Fitting a minibinder to a bacterial helix-turn-helix regulator

How do you cover an oily patch of protein that has charges around its rim? The site on this bacterial helix-turn-helix transcriptional regulator mixes leucine, valine and aromatic side chains, which favor burial, with arginines and glutamate, which need water or a polar partner.

The target sequence: MEMRAASDSVERLAALAHGARLALFRLLVQAGPEGLPAGEIGRQLGRPPNSVSFHLARLRHAGLITSERKGRSIVYAASYETIRGLVDYLTENCCGRSAEGCPPACRPEDSNDNRRS

The starting binder, 79 residues long: SKRKKKVKKLRKKFKKKMKKLKKAAKNSKKVVLIIDILMVLMDVLFELAEKGKEVLKKVEYPSEKLLSIAKHKVKKALQ

Modelled complex:
Amino acid sequence: MEMRAASDSVERLAALAHGARLALFRLLVQAGPEGLPAGEIGRQLGRPPNSVSFHLARLRHAGLITSERKGRSIVYAASYETIRGLVDYLTENCCGRSAEGCPPACRPEDSNDNRRS
Amino acid sequence: SKRKKKVKKLRKKFKKKMKKLKKAAKNSKKVVLIIDILMVLMDVLFELAEKGKEVLKKVEYPSEKLLSIAKHKVKKALQ
């Protein structure tokens, strides 16, 4: 068990903070748990194999994707457990320790969405 | 199923609201990227819920919190 949840979350956000890499990750999310092989990822994104491999390596290192051999291919899929943890990290800090006591900084315009005019 | 339809409705509403916020903050590349990341993260959770592998409440609550975060970032960017 790792005792570096905050450091892991920053590294994961940093890995996603790249336009091409985020687009690749989004493709894997849309593909669902069955995932996609690298060749299909490249075909759908219109990107060369070296670029795809580079971004897959970055995402895998951050723990955002997993890989599994299926026959003669390696298939990549988004890690739902990792993403759940990242979302928890982001929402924990915003609303403090109370689910009902969300700080104003996290919900500054909730009344504006529900207000007349 | 009714659960799956409710998840799809929540997902569509969340995506629509986030896209509207992204358009409002189009001049801040940082805020746009933050919104894009939040949308992708929630796409993962919505996918789980649509396939019955996650409880609706466990995606509904985070979607509301992340939407609040995005609204705050947009408000700050427009000041």
């Amino acid at each position: 068990m790792e005792m570096r949840a905050a450091s892991d979350s920053v590294e994961r956000l940093a890995a996603l903070a790249h336009g091409a890499r985020l687009a690749l990750f989004r493709l894997l999310v849309q593909a669902g748990p069955e995932g996609l092989p690298a060749g299909e990822i490249g075909r759908q994104l219109g990107r060369p194999p070296n670029s795809v491999s580079f971004h897959l390596a970055r995402l895998r290192h951050a723990g955002l994707i997993t890989s599994e051999r299926k026959g003669r291919s390696i298939v990549y899929a988004a890690s739902y457990e990792t993403i759940r943890g990242l979302v928890d990290y982001l929402t924990e800090n915003c609303c403090g320790r109370s689910a009902e006591g969300c700080p104003p900084a996290c919900r500054p315009e909730d009344s504006n969405d529900n207000r007349r005019s | 199923s009714k659960r799956k339809k409710k998840v799809k409705k929540l997902r569509k509403k969340f995506k629509k609201k986030m896209k509207k916020l992204k358009k409002a903050a189009k001049n801040s590349k940082k805020v746009v990227l933050i919104i894009d990341i939040l949308m992708v993260l929630m796409d993962v959770l919505f996918e789980l819920a649509e396939k019955g592998k996650e409880v609706l409440k466990k995606v509904e609550y985070p979607s509301e919190k992340l939407l609040s975060i995005a609204k705050h970032k947009v408000k700050k960017a427009l000041q």

Every structure here is computed, as is every verdict on whether binding rises, falls or holds; nothing is measured. Each trial mutates the best design so far, called the parent sequence.

Trial 1. Relative to the parent sequence, is p.Leu45Ala/p.Lys71Arg a tighter or a looser binder? Result: Predicted to be far looser. In binder helix 2, Leu45 rests against target Arg84 and Val87, which alanine no longer reaches. In helix 3, Arg71 keeps the charge of Lys71 but loses its salt bridge to target Asp113. The binder shifts and also gives up a hydrogen bond to target Arg84. Either mutation could be responsible.

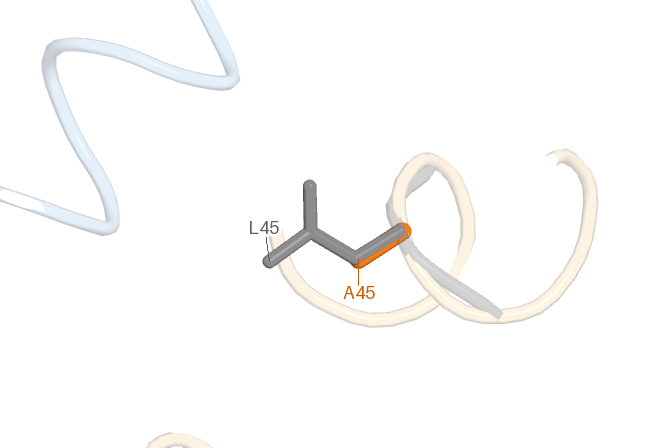
Close-up of p.Leu45Ala, with the old binder overlaid on the new pose; old side chains are gray, new ones orange, and target residues, when near enough to draw, blue. The close-ups each come from a single predicted structure, whose polar contacts are dashed; the text follows the consensus of the predictions, so the two can differ.

Trial 2. Is p.Val40Thr/p.Tyr61Arg bad news for binding? Result: No, predicted binding improves, and both mutations are kept. In helix 2, Thr40 sits against target Leu22, Phe25 and Arg26, as valine did. It has a similar shape but carries a hydroxyl, which may suit a spot beside arginine. Binder position 61 has no consistent partner before or after. The binder repositions, bringing its His72 against target Pro103, and neither mutation can take sole credit.

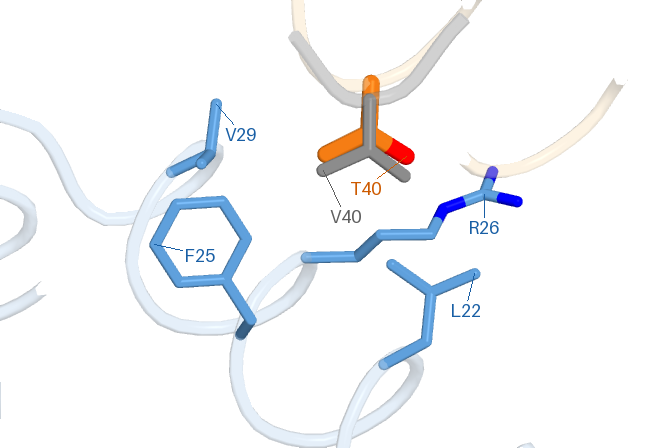
p.Val40Thr beside target Leu22, Phe25, Arg26 and Val29.

Trial 3. Can I order p.Glu54Ile/p.Ser68Leu without worrying about losing binding? Result: No, binding is expected to drop. Glu54, in a binder loop, forms a salt bridge with target Arg84, whereas isoleucine only grazes target Tyr80. In helix 3, Leu68 still touches target Ala105 but cannot make serine's hydrogen bond to its backbone. The binder shifts, and its new contacts apparently fail to repay these polar losses.

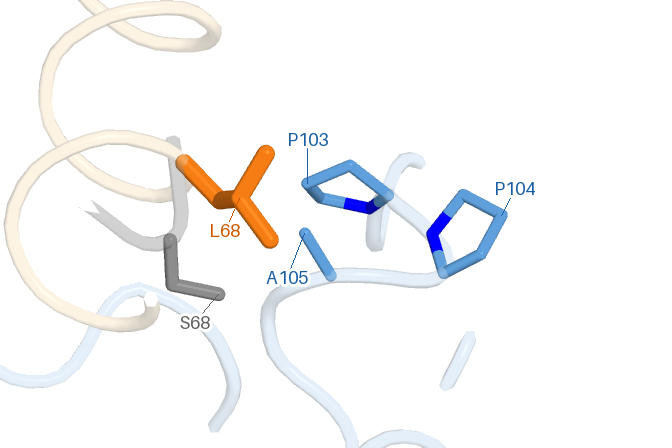
p.Ser68Leu with target Pro103, Pro104 and Ala105.

Trial 4. Does p.Glu47Met/p.Pro62Phe bind more tightly or more loosely than the parent sequence? Result: Far more loosely, by prediction. In helix 2, Met47 reaches target Val29 and Tyr80, where glutamate had no lasting contact. In helix 3, Pro62 only skims the target, while Phe62 presses against its Val87, Asp88 and Thr91. Contacts are gained, so they do not readily explain the drop.

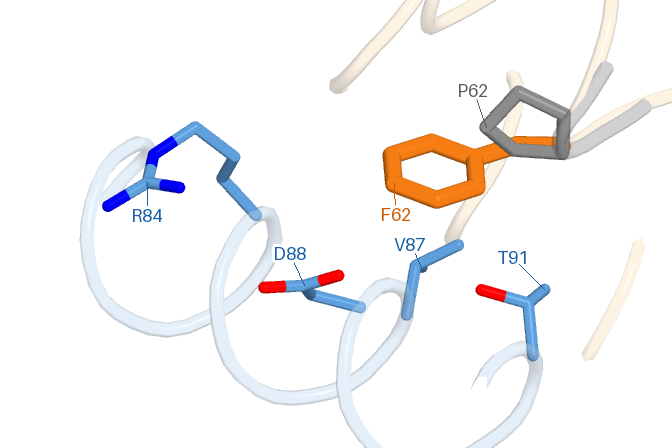
p.Pro62Phe with target Arg84, Val87, Asp88 and Thr91.

Trial 5. Does p.Lys19Arg/p.Ala24Leu spell trouble for binding? Result: No, computed binding is about the same, and the parent sequence stays. Both positions lie in binder helix 1, and neither engages the target steadily before or after mutation.

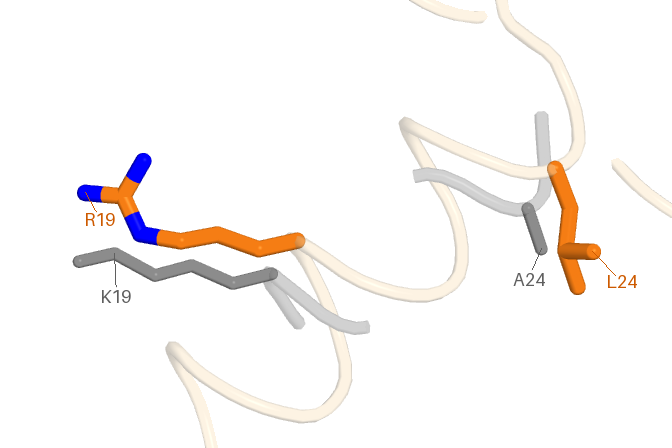
p.Lys19Arg/p.Ala24Leu, with no target residue near enough to draw.

Trial 6. Can I make p.Glu54Gln/p.Ile69Val without sacrificing binding? Result: No, modelled binding falls. Binder Gln54 trades the salt bridge with target Arg84 for a hydrogen bond. In helix 3, Ile69 lies against target Cys94 and Cys106, while the shorter valine merely brushes Cys94. Both swaps look conservative, but lost charge and lost reach may each matter.

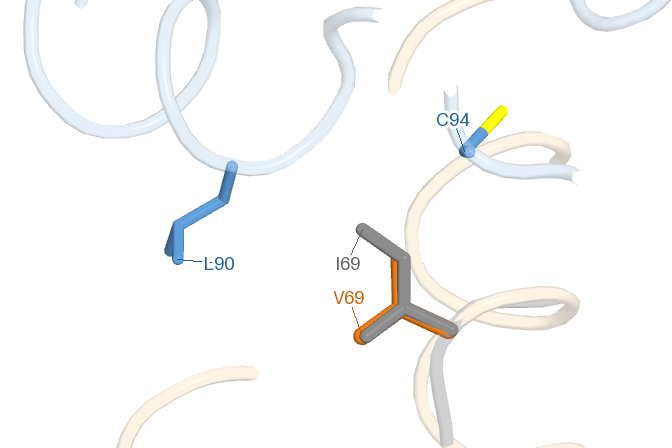
p.Ile69Val near target Leu90 and Cys94, with the old binder overlaid on the new pose.

Trial 7. Is p.Glu47Met/p.Lys51Arg tighter or looser than the parent sequence? Result: Predicted to be tighter, and both mutations carry forward. Binder Met47 settles against target Val29 and Gln30. A turn along helix 2, Lys51 hardly reaches target Pro33, but Arg51 leans on it and forms a salt bridge with target Glu34. Binder Asp43 also pairs with target Arg26. Since Met47 appears here too, suspicion for the drop in trial 4 falls on Phe62.

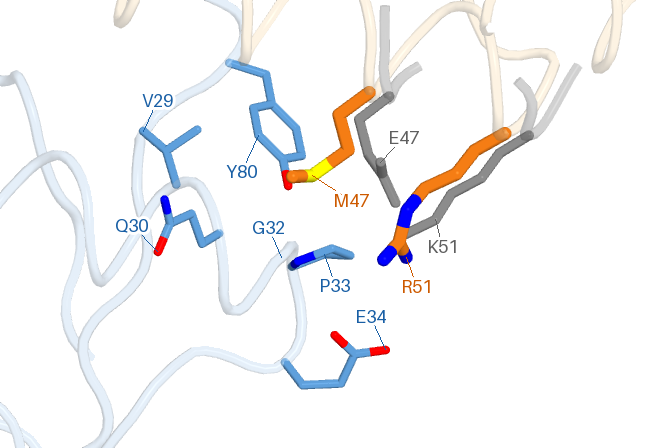
p.Glu47Met/p.Lys51Arg with target Val29, Gln30, Pro33 and Glu34.

Trial 8. Is p.Asp43Trp/p.Arg61Thr bad news for the binder? Result: Yes, predicted binding is much worse. In the current parent sequence, Asp43 pairs with target Arg26, and Arg61 now hydrogen-bonds to the backbone of target Ala105. Tryptophan replaces charge with bulk, and threonine is much shorter than arginine. The variant cannot be placed reliably on the target, so these are only possible causes.

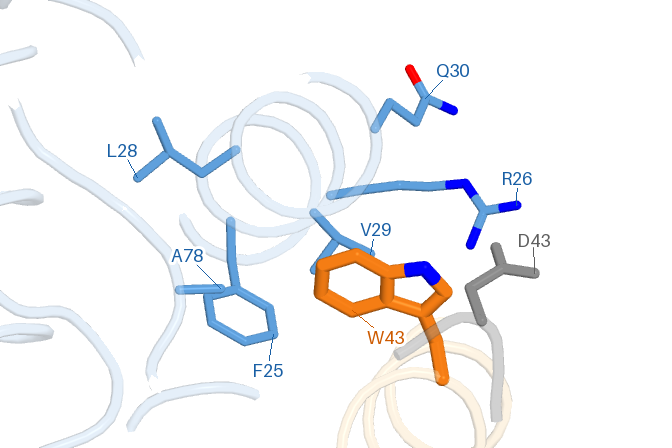
p.Asp43Trp overlaid on the parent pose, near target Phe25, Arg26, Val29 and Gln30.

Trial 9. Can I order p.Arg61Asn/p.Leu66Lys and expect to keep binding? Result: No, a large loss is predicted. No trustworthy complex emerges. In helix 3, Asn61 may be too short to reach target Ala105, while Lys66 puts a charge where leucine lay against target Thr91. Stripping water from that charge could be costly.

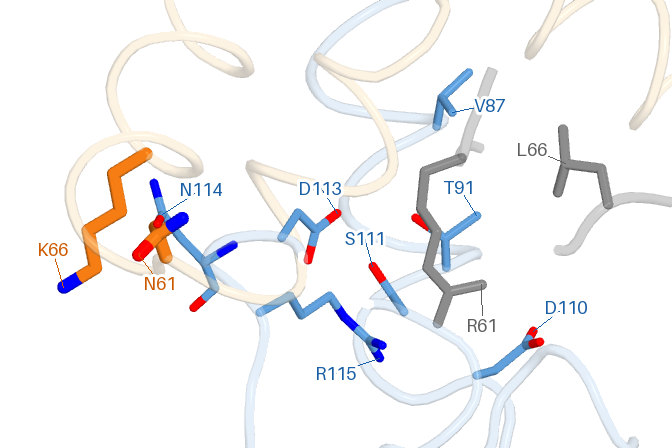
p.Arg61Asn/p.Leu66Lys overlaid on the parent pose, near target Val87, Thr91, Asp110 and Asp113.

Trial 10. Does p.Leu41Tyr/p.Leu66Lys tighten or loosen binding? Result: It loosens predicted binding greatly, again leaving the binder's placement uncertain. In helix 2, Leu41 nestles among target Ile83, Leu86 and Val87, an oily patch that may not accept tyrosine's ring and hydroxyl. Binder Lys66 is shared with trial 9, which makes it a suspect, though neither trial isolates it.

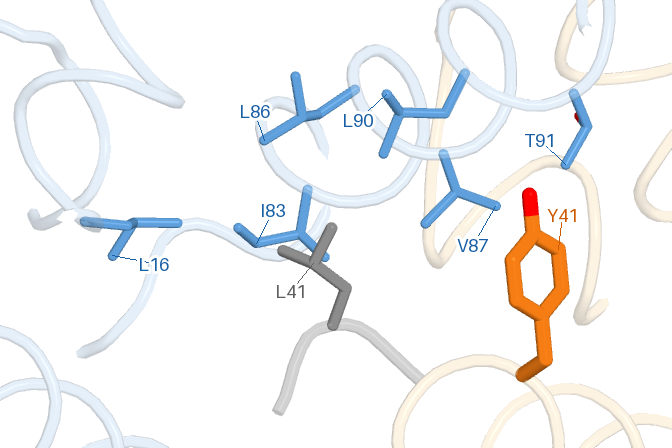
p.Leu41Tyr overlaid on the parent pose, among target Leu16, Ile83, Leu86, Val87 and Leu90.

Trial 11. Would p.Leu41Ile/p.Arg61Tyr be bad for binding? Result: Yes, computed binding falls sharply. Binder Ile41 keeps target Leu86 but loses Ile83 and Val87. Tyr61 gives up the hydrogen bond to target Ala105 and only skims Thr91. Binder Leu66 and Ile69 also let go of target Thr91 and Cys94, suggesting that helix 3 is less well seated.

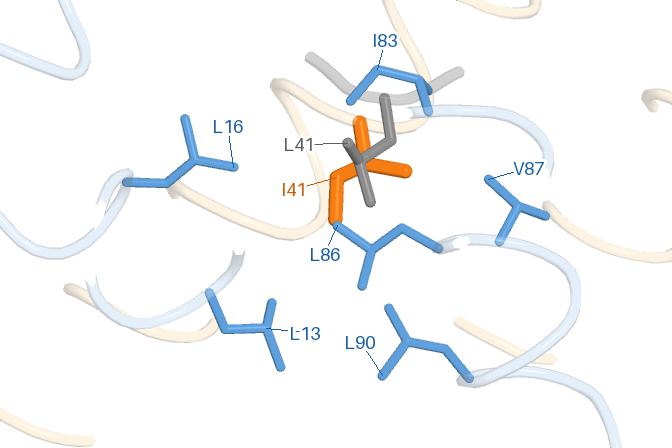
p.Leu41Ile among target Leu13, Leu16, Ile83, Leu86 and Val87.

Trial 12. Is p.Arg61Tyr/p.Ser68Asn safe to order, as far as binding goes? Result: No, binding is expected to weaken. Binder Arg61 and Ser68 each hydrogen-bond to the backbone of target Ala105, and neither replacement does. Binder Ile69 again leaves target Cys94. Both trials that restore the original Tyr61 fare worse, which hints that arginine is useful, although each includes another mutation.

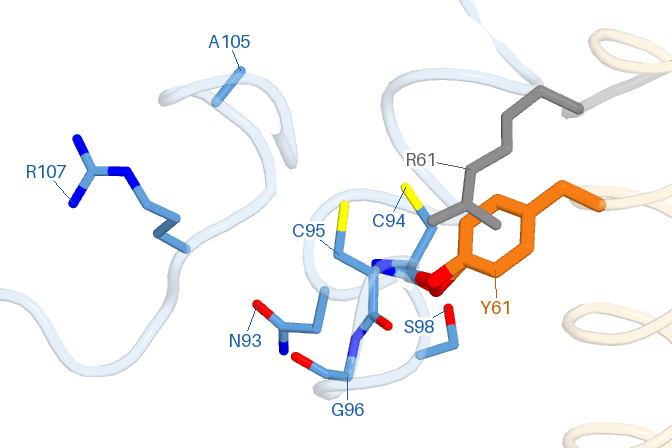
p.Arg61Tyr with target Asn93, Cys94, Ala105 and Arg107.

Trial 13. Compared with the parent sequence, is p.Thr40Tyr/p.Leu48Ile tighter or looser? Result: Predicted to be far looser, with no dependable bound arrangement. In the parent sequence, Thr40 fits against target Leu22, Phe25 and Arg26 and hydrogen-bonds to that arginine. Tyrosine may be too large for this space. Farther along helix 2, Ile48 branches closer to the backbone than leucine, which could disturb the contact with target Tyr80.

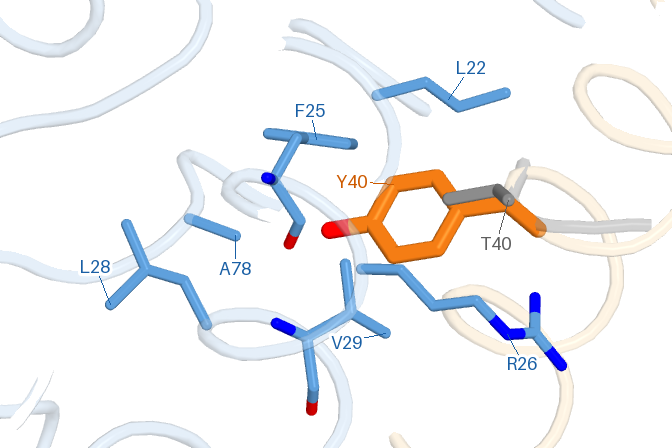
p.Thr40Tyr overlaid on the parent pose, beside target Leu22, Phe25, Arg26 and Val29.

Trial 14. Is p.Ile37Trp/p.Met47Trp bad news for binding? Result: Yes, modelled binding is far weaker. In helix 2, Ile37 contacts target Leu16, Ala17 and Leu22. Tryptophan loses Leu16 but adds target Leu13, Phe25 and Leu64, plus a hydrogen bond to the Leu13 backbone. Binder Trp47 trades target Val29 and Gln30 for Pro33, and binder Leu41 loses target Val87. The large rings may gain contacts at the expense of overall fit.

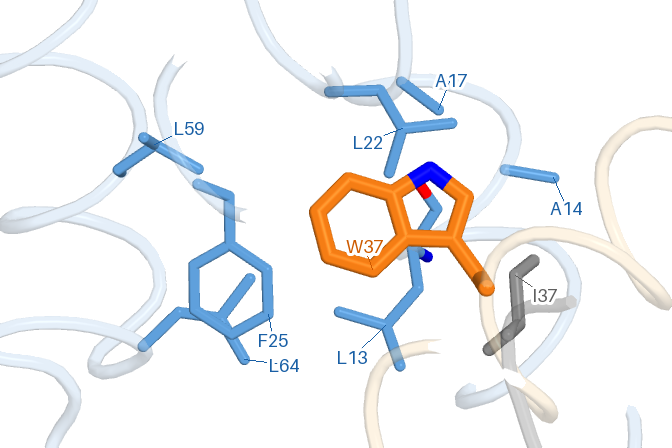
p.Ile37Trp among target Leu13, Ala17, Leu22, Phe25 and Leu64.

Trial 15. Can I order p.Ile37Val/p.Leu41Ile without risking binding? Result: No, predicted binding declines. The shorter Val37 loses target Ala17, and binder Asp43 loses its salt bridge to target Arg26. Unlike in trial 11, Ile41 keeps all of leucine's partners, so its fit seems to depend on the rest of the binder.

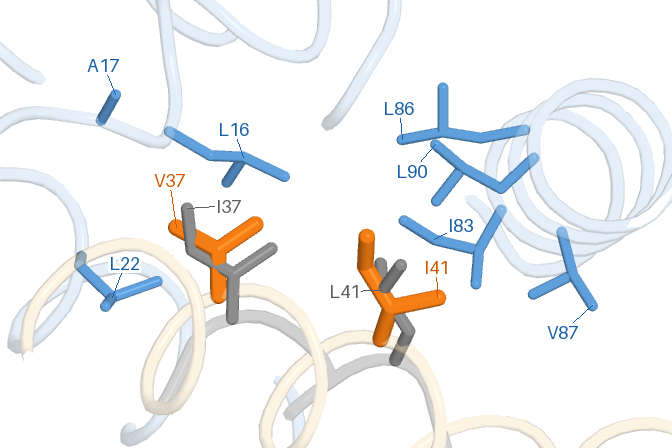
p.Ile37Val/p.Leu41Ile with target Leu16, Ala17, Leu22, Ile83, Leu86 and Val87.

Trial 16. Is p.Ala24Leu/p.Val44Gly a tighter or a looser binder than the parent sequence? Result: Tighter, by prediction, and both mutations are kept. In helix 2, Val44 contacts target Val29, Tyr80 and Ile83, while glycine only brushes Val29 and Tyr80. Binder Asp43 loses its salt bridge, but binder Leu45 gains target Ile83 and binder Leu66 gains target Val87. Removing a side chain may let these leucines settle closer. Binder Leu24 still has no lasting target contact and was part of the neutral pair in trial 5, so Gly44 is the likelier cause, though it is not tested alone.

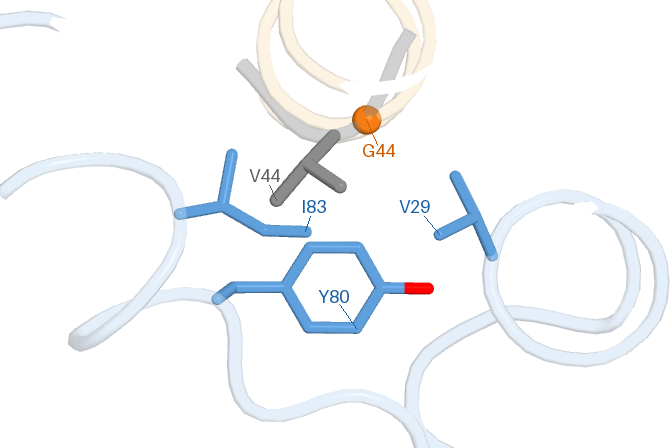
p.Val44Gly with target Val29, Tyr80 and Ile83.

The best design overall is p.Ala24Leu/p.Val40Thr/p.Val44Gly/p.Glu47Met/p.Lys51Arg/p.Tyr61Arg. It is predicted to bind far better than the starting binder, with a confidently modelled interface.

Its sequence: SKRKKKVKKLRKKFKKKMKKLKKLAKNSKKVVLIIDILMTLMDGLFMLAERGKEVLKKVERPSEKLLSIAKHKVKKALQ

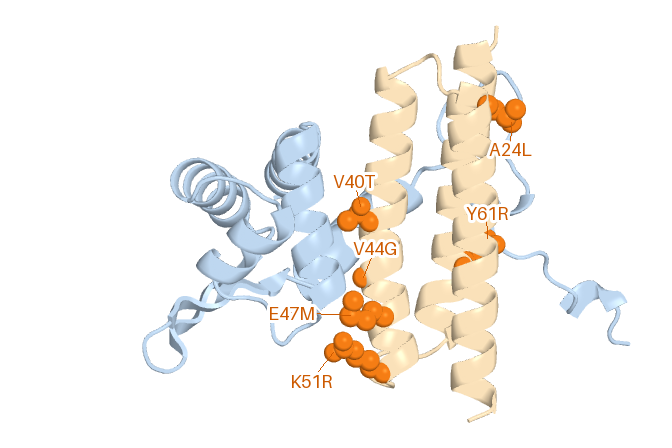
The final complex, with the target pale blue, the binder pale orange, and side chains that differ from the start as orange spheres.

What does this target want from a binder? The predictions favor a stripe of medium-sized, nonpolar side chains along helix 2. Binder Leu33 and Ile37 cover the area around target Ala17, binder Leu41 and Leu45 cover target Ile83 and Val87, and binder Leu48 meets target Tyr80. Between them, the favored residues are small: threonine at 40 and glycine at 44. Flexible Met47 ends up against target Gly32. From helix 3, Lys65, Leu66 and Ile69 extend the coverage across target Val87, Leu90, Thr91 and Cys94.

At the rim, the predictions favor complementary charges, with binder Arg51 facing target Glu34 and binder Glu54 facing target Arg84. Binder Arg61 also looks worth keeping: every pair of mutations that replaces it fares worse, although it has no steady contact in the final complex.

The cautions all come from paired mutations, so individual blame is uncertain. The predictions disfavor variants with aromatic rings at binder positions 37, 40, 41, 43, 47 or 62, shorter side chains at 37, 45 or 69, isoleucine at 41, lysine at 66, or no negative charge at 54. On this surface, a close fit appears to matter more than added contacts.